# A nanobody against acyl carrier protein

The target is acyl carrier protein from Pseudomonadota: MNASDLDKVRGFVAGMLRDHDDHGAFSDSESLIKVGRLDSLSVVKLVTFLEGDFAVDFGEVEFDPQRLDSVNGIAAVIEEYRALH

The starting nanobody, numbered sequentially like the target: EVQLVESGGGLVQAGGSLRLSCAASGRTSGILSAGWFRQAPGKERTFVARIIFVDGETYYADSVKGRFTISRDNAKNTVYLQMNSLKPEDTAIYYCAALPEGDNGKLRSYWGQGTQVTVSS

Modelled complex:
Amino acid sequence: MNASDLDKVRGFVAGMLRDHDDHGAFSDSESLIKVGRLDSLSVVKLVTFLEGDFAVDFGEVEFDPQRLDSVNGIAAVIEEYRALH
Amino acid sequence: EVQLVESGGGLVQAGGSLRLSCAASGRTSGILSAGWFRQAPGKERTFVARIIFVDGETYYADSVKGRFTISRDNAKNTVYLQMNSLKPEDTAIYYCAALPEGDNGKLRSYWGQGTQVTVSS
């Protein structure tokens, strides 16, 4: 994943955290969902972000939302679906 | 399990309008969001719009912003896509997708069979 795409992911995560009145810093490896910084609504919005901005198509398979628990996890999901192309 | 049925597709002149409907049945109580995707011939299916059920927030692909409007009628379990100022590049099969929470806390999308939209120049 190039630096521009990774910055887009970081920017979206930062925006969701700000919507929760969370202005704390975060690293690319830091847990966001499991520790409660983002909630289940945030996961649904994150799925929508991946669909719109990164052309991810989740298809009809089950998807574990814990895979989206960090910037690195989100990036890995994007790269996995890109590799199917 | 959730069943989705799209309707409202057809042939329309460029600049025209269409309204798509997506009726949901089955286990509809757990649906978190619903939306529309489209697939042009020989291309990948791409995101068009989504509405989040709990707060009513809407999201659009850049290519349709200002022209398309997604909306929901909760009483009818139906999601709509109002498509205005249609262009030939909007020609595609349009799929409705619903995102209920699946068993074991995982997510699974359900899809309709699609409805054809053809925009002639």

All structures here are computer models, and their effects on binding are predicted rather than measured.

## CDR2 and CDR3 at the target surface

Grafting Y59E/K106W onto the starting design, our first incumbent, is predicted to loosen its grip greatly. Originally, the binder's Tyr59 in CDR2 rests on the target's helical Thr48, and Lys106 in CDR3 lies along target loop residues Glu62, Phe63 and Asp64. The variant has no reliable pose, so neither the new charge nor the bulky ring can be singled out.

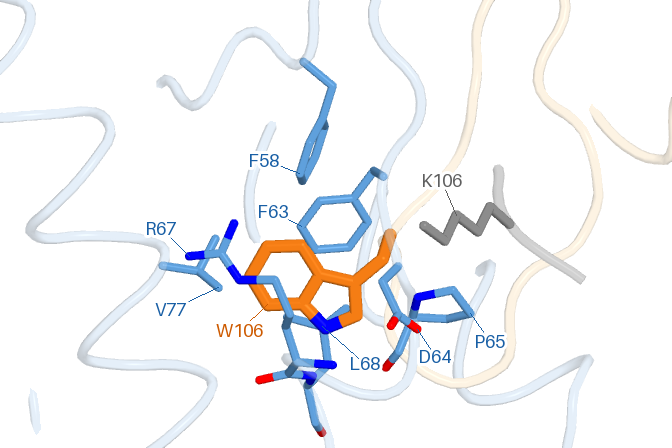
K106W, overlaid on the earlier pose near target Phe63 and Asp64, with the old side chain gray, the new one orange and target residues blue. Each close-up shows one of several predicted models, with close polar atoms joined by dashes; the text follows the consensus of the predictions, so the two can differ.

If L99D/G105S is introduced, predicted binding weakens sharply. In the incumbent, these CDR3 residues only graze the target, Leu99 at Val47 and Gly105 at Pro65. A carboxylate beside valine could be costly, as could losing glycine's flexibility, but no dependable pose emerges to settle the matter.

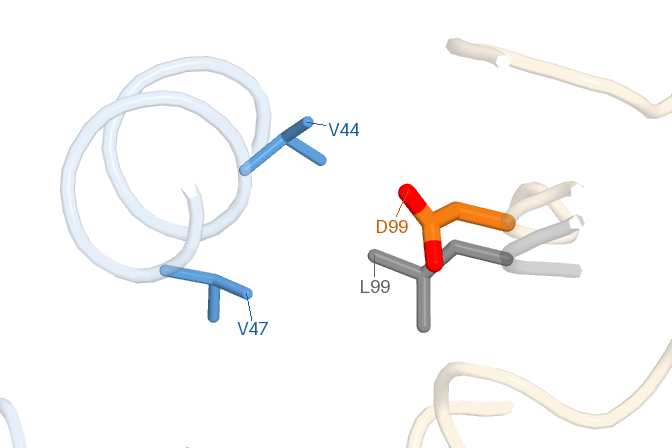
L99D beside target Val44 and Val47.

The Y59L/R108N variant is modelled as engaging the target far less strongly than the incumbent. It replaces the ring on target Thr48 and an arginine that lies against target Glu60 and Glu62, hydrogen-bonding to the Glu60 backbone. Short, neutral asparagine may suit this acidic loop poorly, although the variant's placement is uncertain.

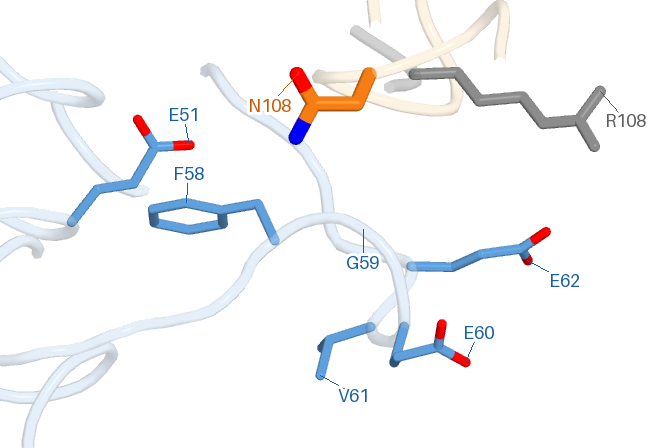
R108N near target Glu60, Val61 and Glu62.

Next to the incumbent, R50Y/G105I is expected to bind much worse. The binder's Arg50 in CDR2 contacts target Thr48 and forms a salt bridge with Glu51, which tyrosine cannot reproduce. Isoleucine also adds bulk near target Pro65. With no trustworthy pose, both explanations remain open.

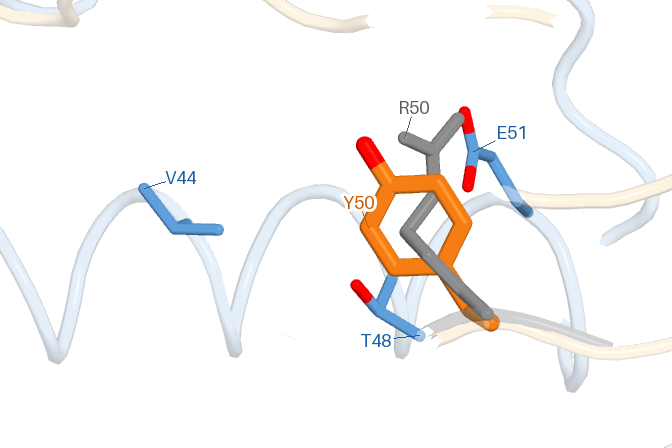
R50Y, overlaid on the earlier pose near target Thr48 and Glu51.

## Positions 107 and 54 and the target helix

In the L107F variant, the predicted association is far weaker than in the incumbent. The binder's Leu107 sits against target Pro65 and makes a backbone-to-backbone hydrogen bond with Phe63. Phenylalanine keeps the hydrophobic character, yet the model cannot place this variant confidently, and the contacts offer no explanation.

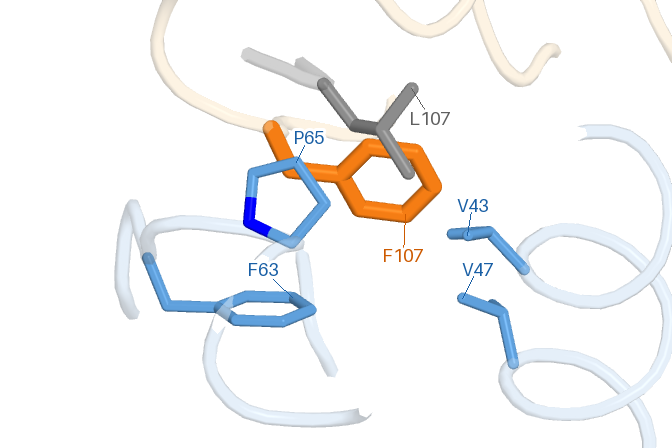
L107F near target Val43, Val47, Phe63 and Pro65.

Once V54G/L107F is adopted, the binder is predicted to bind more tightly, and this variant becomes the incumbent. Phe107 keeps the backbone bond and reaches the target's helical Val43, Val44 and Val47. In CDR2, Gly54 largely gives up valine's contact with target Leu41, which the binder's Asp55 takes up, while Leu99 settles against target Val47. Since L107F alone fares badly, glycine perhaps lets the binder sit in a way that accommodates the ring.

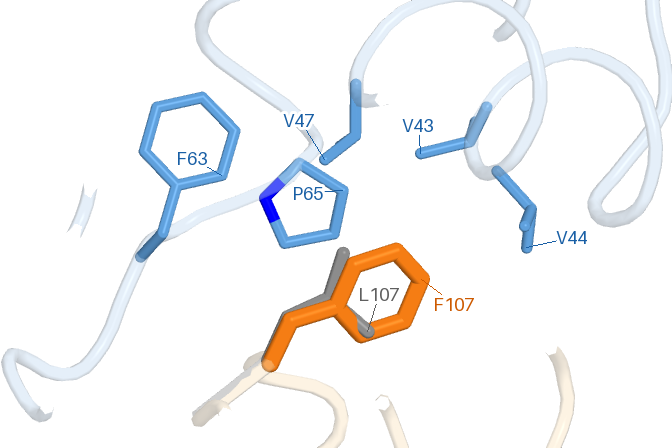
L107F among target Val43, Val44, Val47, Phe63 and Pro65.

Adding Y59R/N104H to the incumbent greatly loosens its predicted grip. Arg59 trades tyrosine's contact with target Thr48 for a salt bridge to Asp53, and His104 in CDR3 loses asparagine's hydrogen bond to target Glu62. The binder's Ile52 shifts from target Val44 to Lys45, and its framework Phe47 and Trp111 lose their hold on Thr48 and the Gly59 backbone, respectively. A new salt bridge need not repay such disruption.

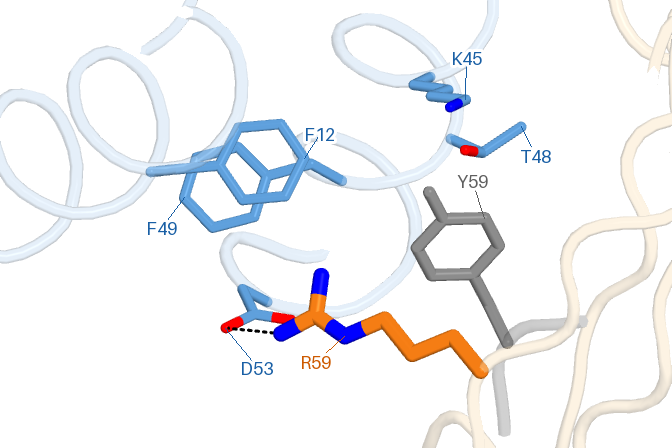
Y59R near target Lys45, Thr48 and Asp53.

If G54P is introduced, computed binding weakens markedly. Proline restores close contact with target Leu41, and the binder's Leu99 gains Val44, but Phe107 loses target Val44 and Val47 while Lys106 loses Asp64. A rigid residue in CDR2 thus appears to unseat CDR3.

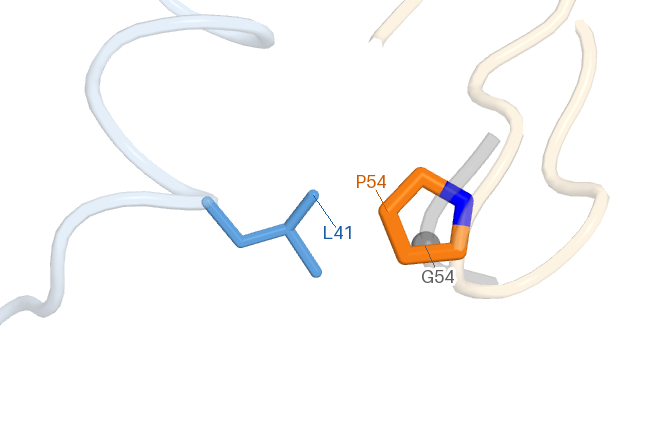
G54P beside target Leu41.

## CDR3 along the acidic loop

The K106L/S109V variant is predicted to engage the target more strongly and becomes the incumbent. Leu106 lies against target Glu62 and Asp64, where lysine met Phe63 and Asp64, so positive charge is evidently dispensable here. Val109 brushes target Gly59 and Glu60 as serine did, and also Glu51 and Phe58. The binder's Arg50 gains packing against target Glu51, and Phe107 gains Phe63 but loses Val44. Better nonpolar packing is plausible, though neither change can take sole credit.

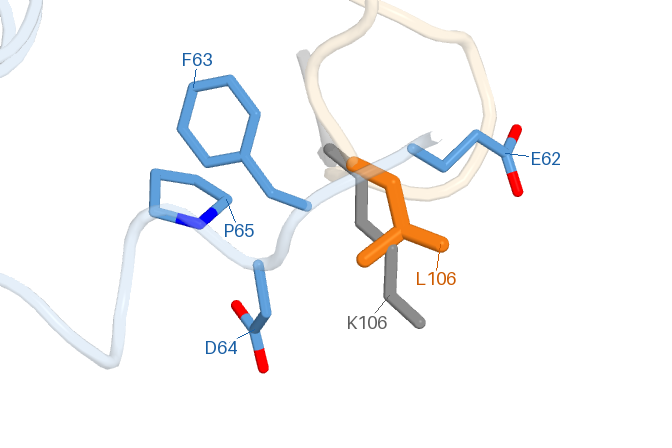
K106L alongside target Glu62, Phe63 and Asp64.

Compared with the incumbent, P100V is expected to bind better, and it is carried forward. Neither proline nor valine at this CDR3 position makes lasting contact with the target. The neighboring Leu99 gains target Phe63, however, while Arg108 loses some packing against Glu60. The effect is probably indirect, with proline's removal letting CDR3 settle differently.

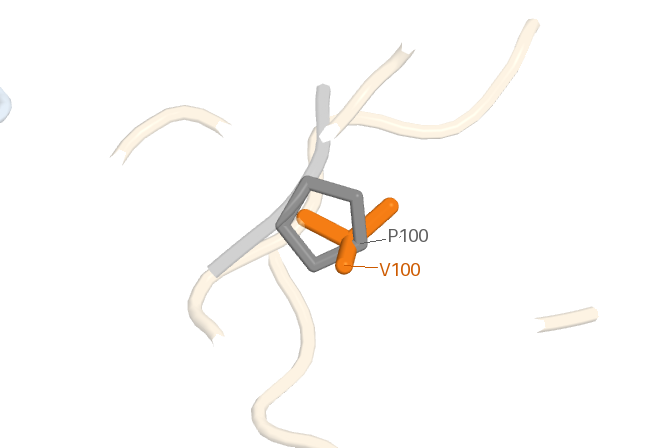
P100V, with no target residue close enough to be drawn.

In the F107W/V109N variant, the modelled association is about as strong as in the incumbent, which stays. Trp107 keeps phenylalanine's backbone bond and its contacts with target Val43, Val47, Phe63 and Pro65, and adds Val44. Asn109 skims the same residues as valine. The binder's Tyr59 gains target Lys45 and Trp111 gains Glu60, but Leu99 loses Phe63. More contact does not guarantee a better prediction.

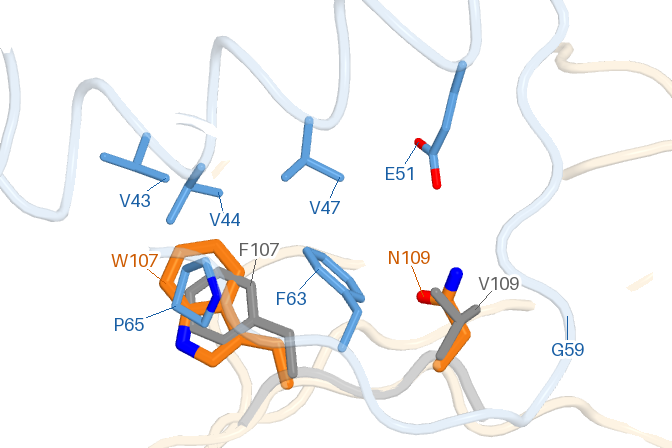
F107W/V109N near target Val43, Val47, Glu51, Gly59 and Phe63.

With F107Y in place, the binder is predicted to bind much as before, so Phe107 is retained. Tyrosine reproduces the backbone bond and the contacts with target Val43, Val47, Phe63 and Pro65. The ring seems to do the work, with the hydroxyl merely tolerated.

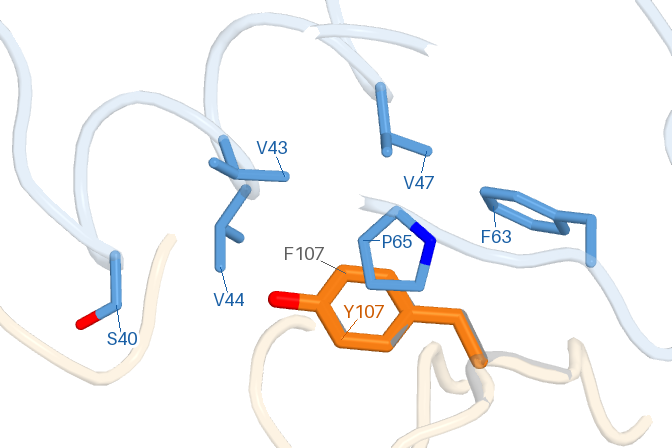
F107Y among target Val43, Val47, Phe63 and Pro65.

## Around target Glu51 and Val47

Grafting N104G/V109R onto the incumbent is predicted to loosen its grip severely. Gly104 gives up a faint contact with target Glu62. Arg109 turns valine's light touch on target Glu51 into a salt bridge, but the binder's Phe47 and Arg50 lose their packing against that glutamate, and Phe47 also leaves Thr48. The new arginine may be crowding an occupied site.

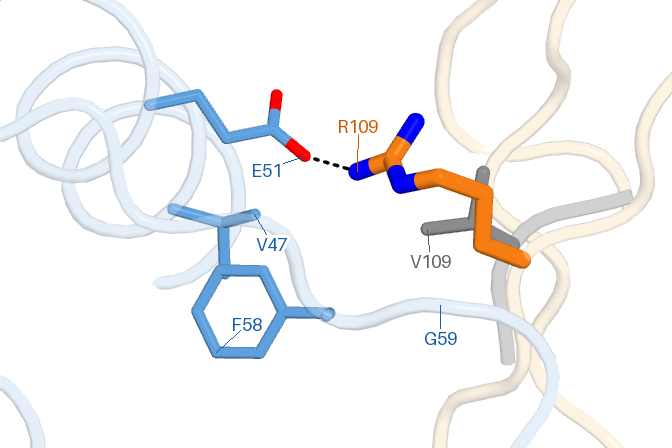
V109R near target Val47, Glu51, Phe58 and Gly59.

If R50L/N104H is introduced, expected binding falls steeply. Leu50 still meets target Thr48 but loses arginine's packing and salt bridge with Glu51. His104 makes no stable contact where asparagine grazed target Glu62, and the binder's Phe47 leaves Thr48. The missing charge pair is a likely cause, though it is not tested alone.

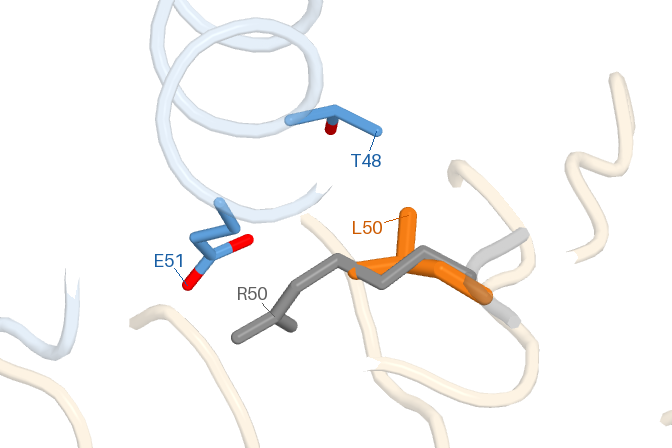
R50L beside target Thr48 and Glu51.

The D55S/L99H variant engages the target far less strongly in the prediction. Ser55 loses aspartate's salt bridge to target Lys45 and most of its contact with Leu41. His99 stays on target Val47 but exchanges Phe63 for a hydrogen bond to Glu51, against which the binder's Arg50 no longer packs. That bond apparently cannot offset the lost charge pairing and nonpolar contact.

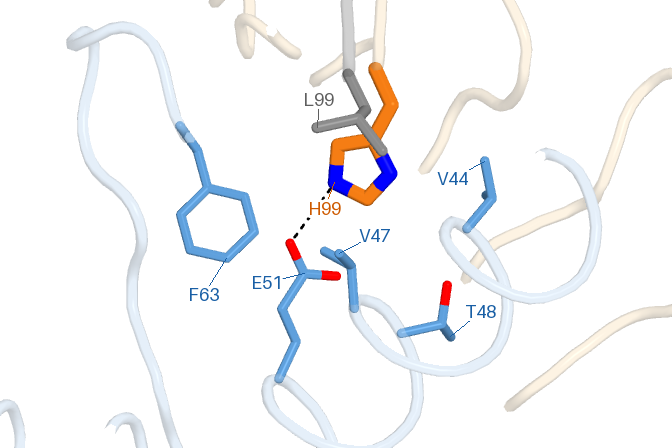
L99H near target Val47, Glu51 and Phe63.

Next to the incumbent, G54F/F107N is predicted to bind worse. Phe54 leans on target Leu41 in place of the binder's Asp55. Asn107 keeps the backbone bond and contacts with target Phe63 and Pro65, but loses Val43 and Val47, presumably because it is short and polar. Leu99 gains target Val44 and Asn104 hydrogen-bonds to Glu62, without making up the difference.

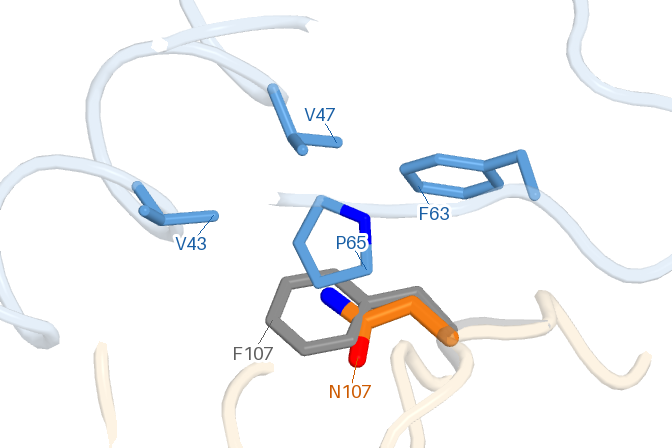
F107N near target Val43, Val47, Phe63 and Pro65.

With R50N/F107I in place, the binder is expected to bind more loosely. Asn50 hydrogen-bonds to target Thr48 but abandons Glu51. Ile107 retains the backbone bond, Phe63 and Pro65, yet also misses the target's Val43 and Val47, suggesting that reach matters as well as hydrophobicity. The binder's Leu99 moves from target Phe63 to Val44. The changes at 50 and 107 may both contribute.

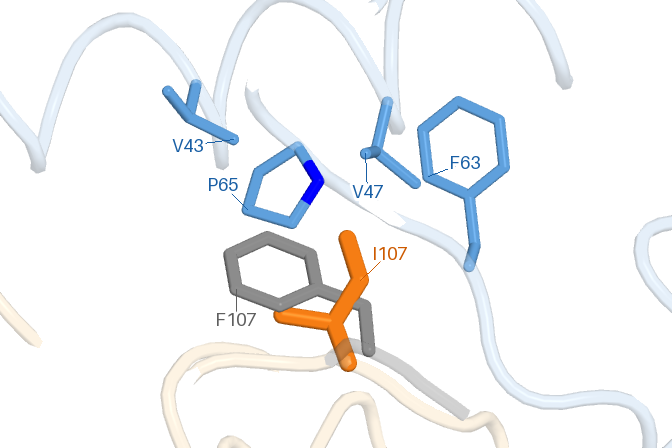
F107I near target Val43, Val47, Phe63 and Pro65.

## What this target wants from a binder

The best design carries V54G/P100V/K106L/L107F/S109V. It has a confidently modelled interface and is predicted to bind far better than the starting nanobody.

Its sequence is: EVQLVESGGGLVQAGGSLRLSCAASGRTSGILSAGWFRQAPGKERTFVARIIFGDGETYYADSVKGRFTISRDNAKNTVYLQMNSLKPEDTAIYYCAALVEGDNGLFRVYWGQGTQVTVSS

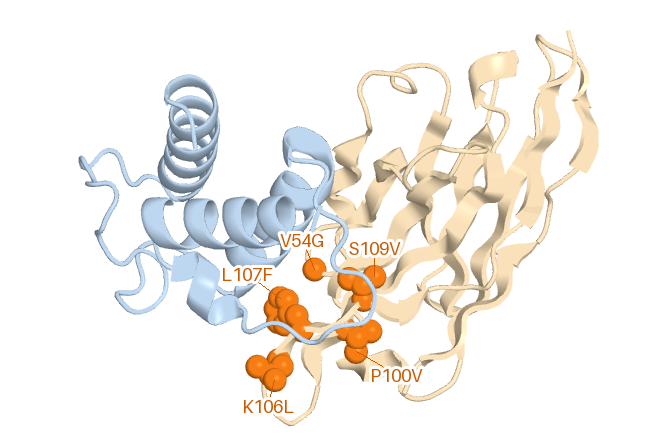
The whole final complex, with the target pale blue, the binder pale orange and side chains that differ from the start as orange spheres.

The predictions favor an aromatic ring at binder position 107, spanning the target's Val43, Val47, Phe63 and Pro65 while its backbone bonds to Phe63. Phenylalanine and tyrosine serve alike, as does tryptophan alongside Asn109. The ring is favored in the company of Gly54, so the two CDRs are best considered together. Nearby, the models prefer nonpolar Leu99 against target Val47 and Phe63, valine over proline at 100, and Leu106 together with Val109.

Around this hydrophobic core, the favored design pairs charges: binder Arg50 with target Glu51, Asp55 and Glu57 with Lys45, and framework Arg45 with Asp57. The binder's Arg108 and Trp111 hydrogen-bond to the backbone of the acidic loop, while Phe47 and Tyr59 cover target Thr48. Support for these residues comes from modelled contacts or paired changes, so their individual worth is less certain.

The predictions argue against proline at binder position 54 and, more tentatively, against smaller side chains at 107, polar ones at 99 and any loss of Arg50 or Tyr59. They also discourage new salt bridges, such as those from arginine at 59 or 109, that come at the expense of existing packing.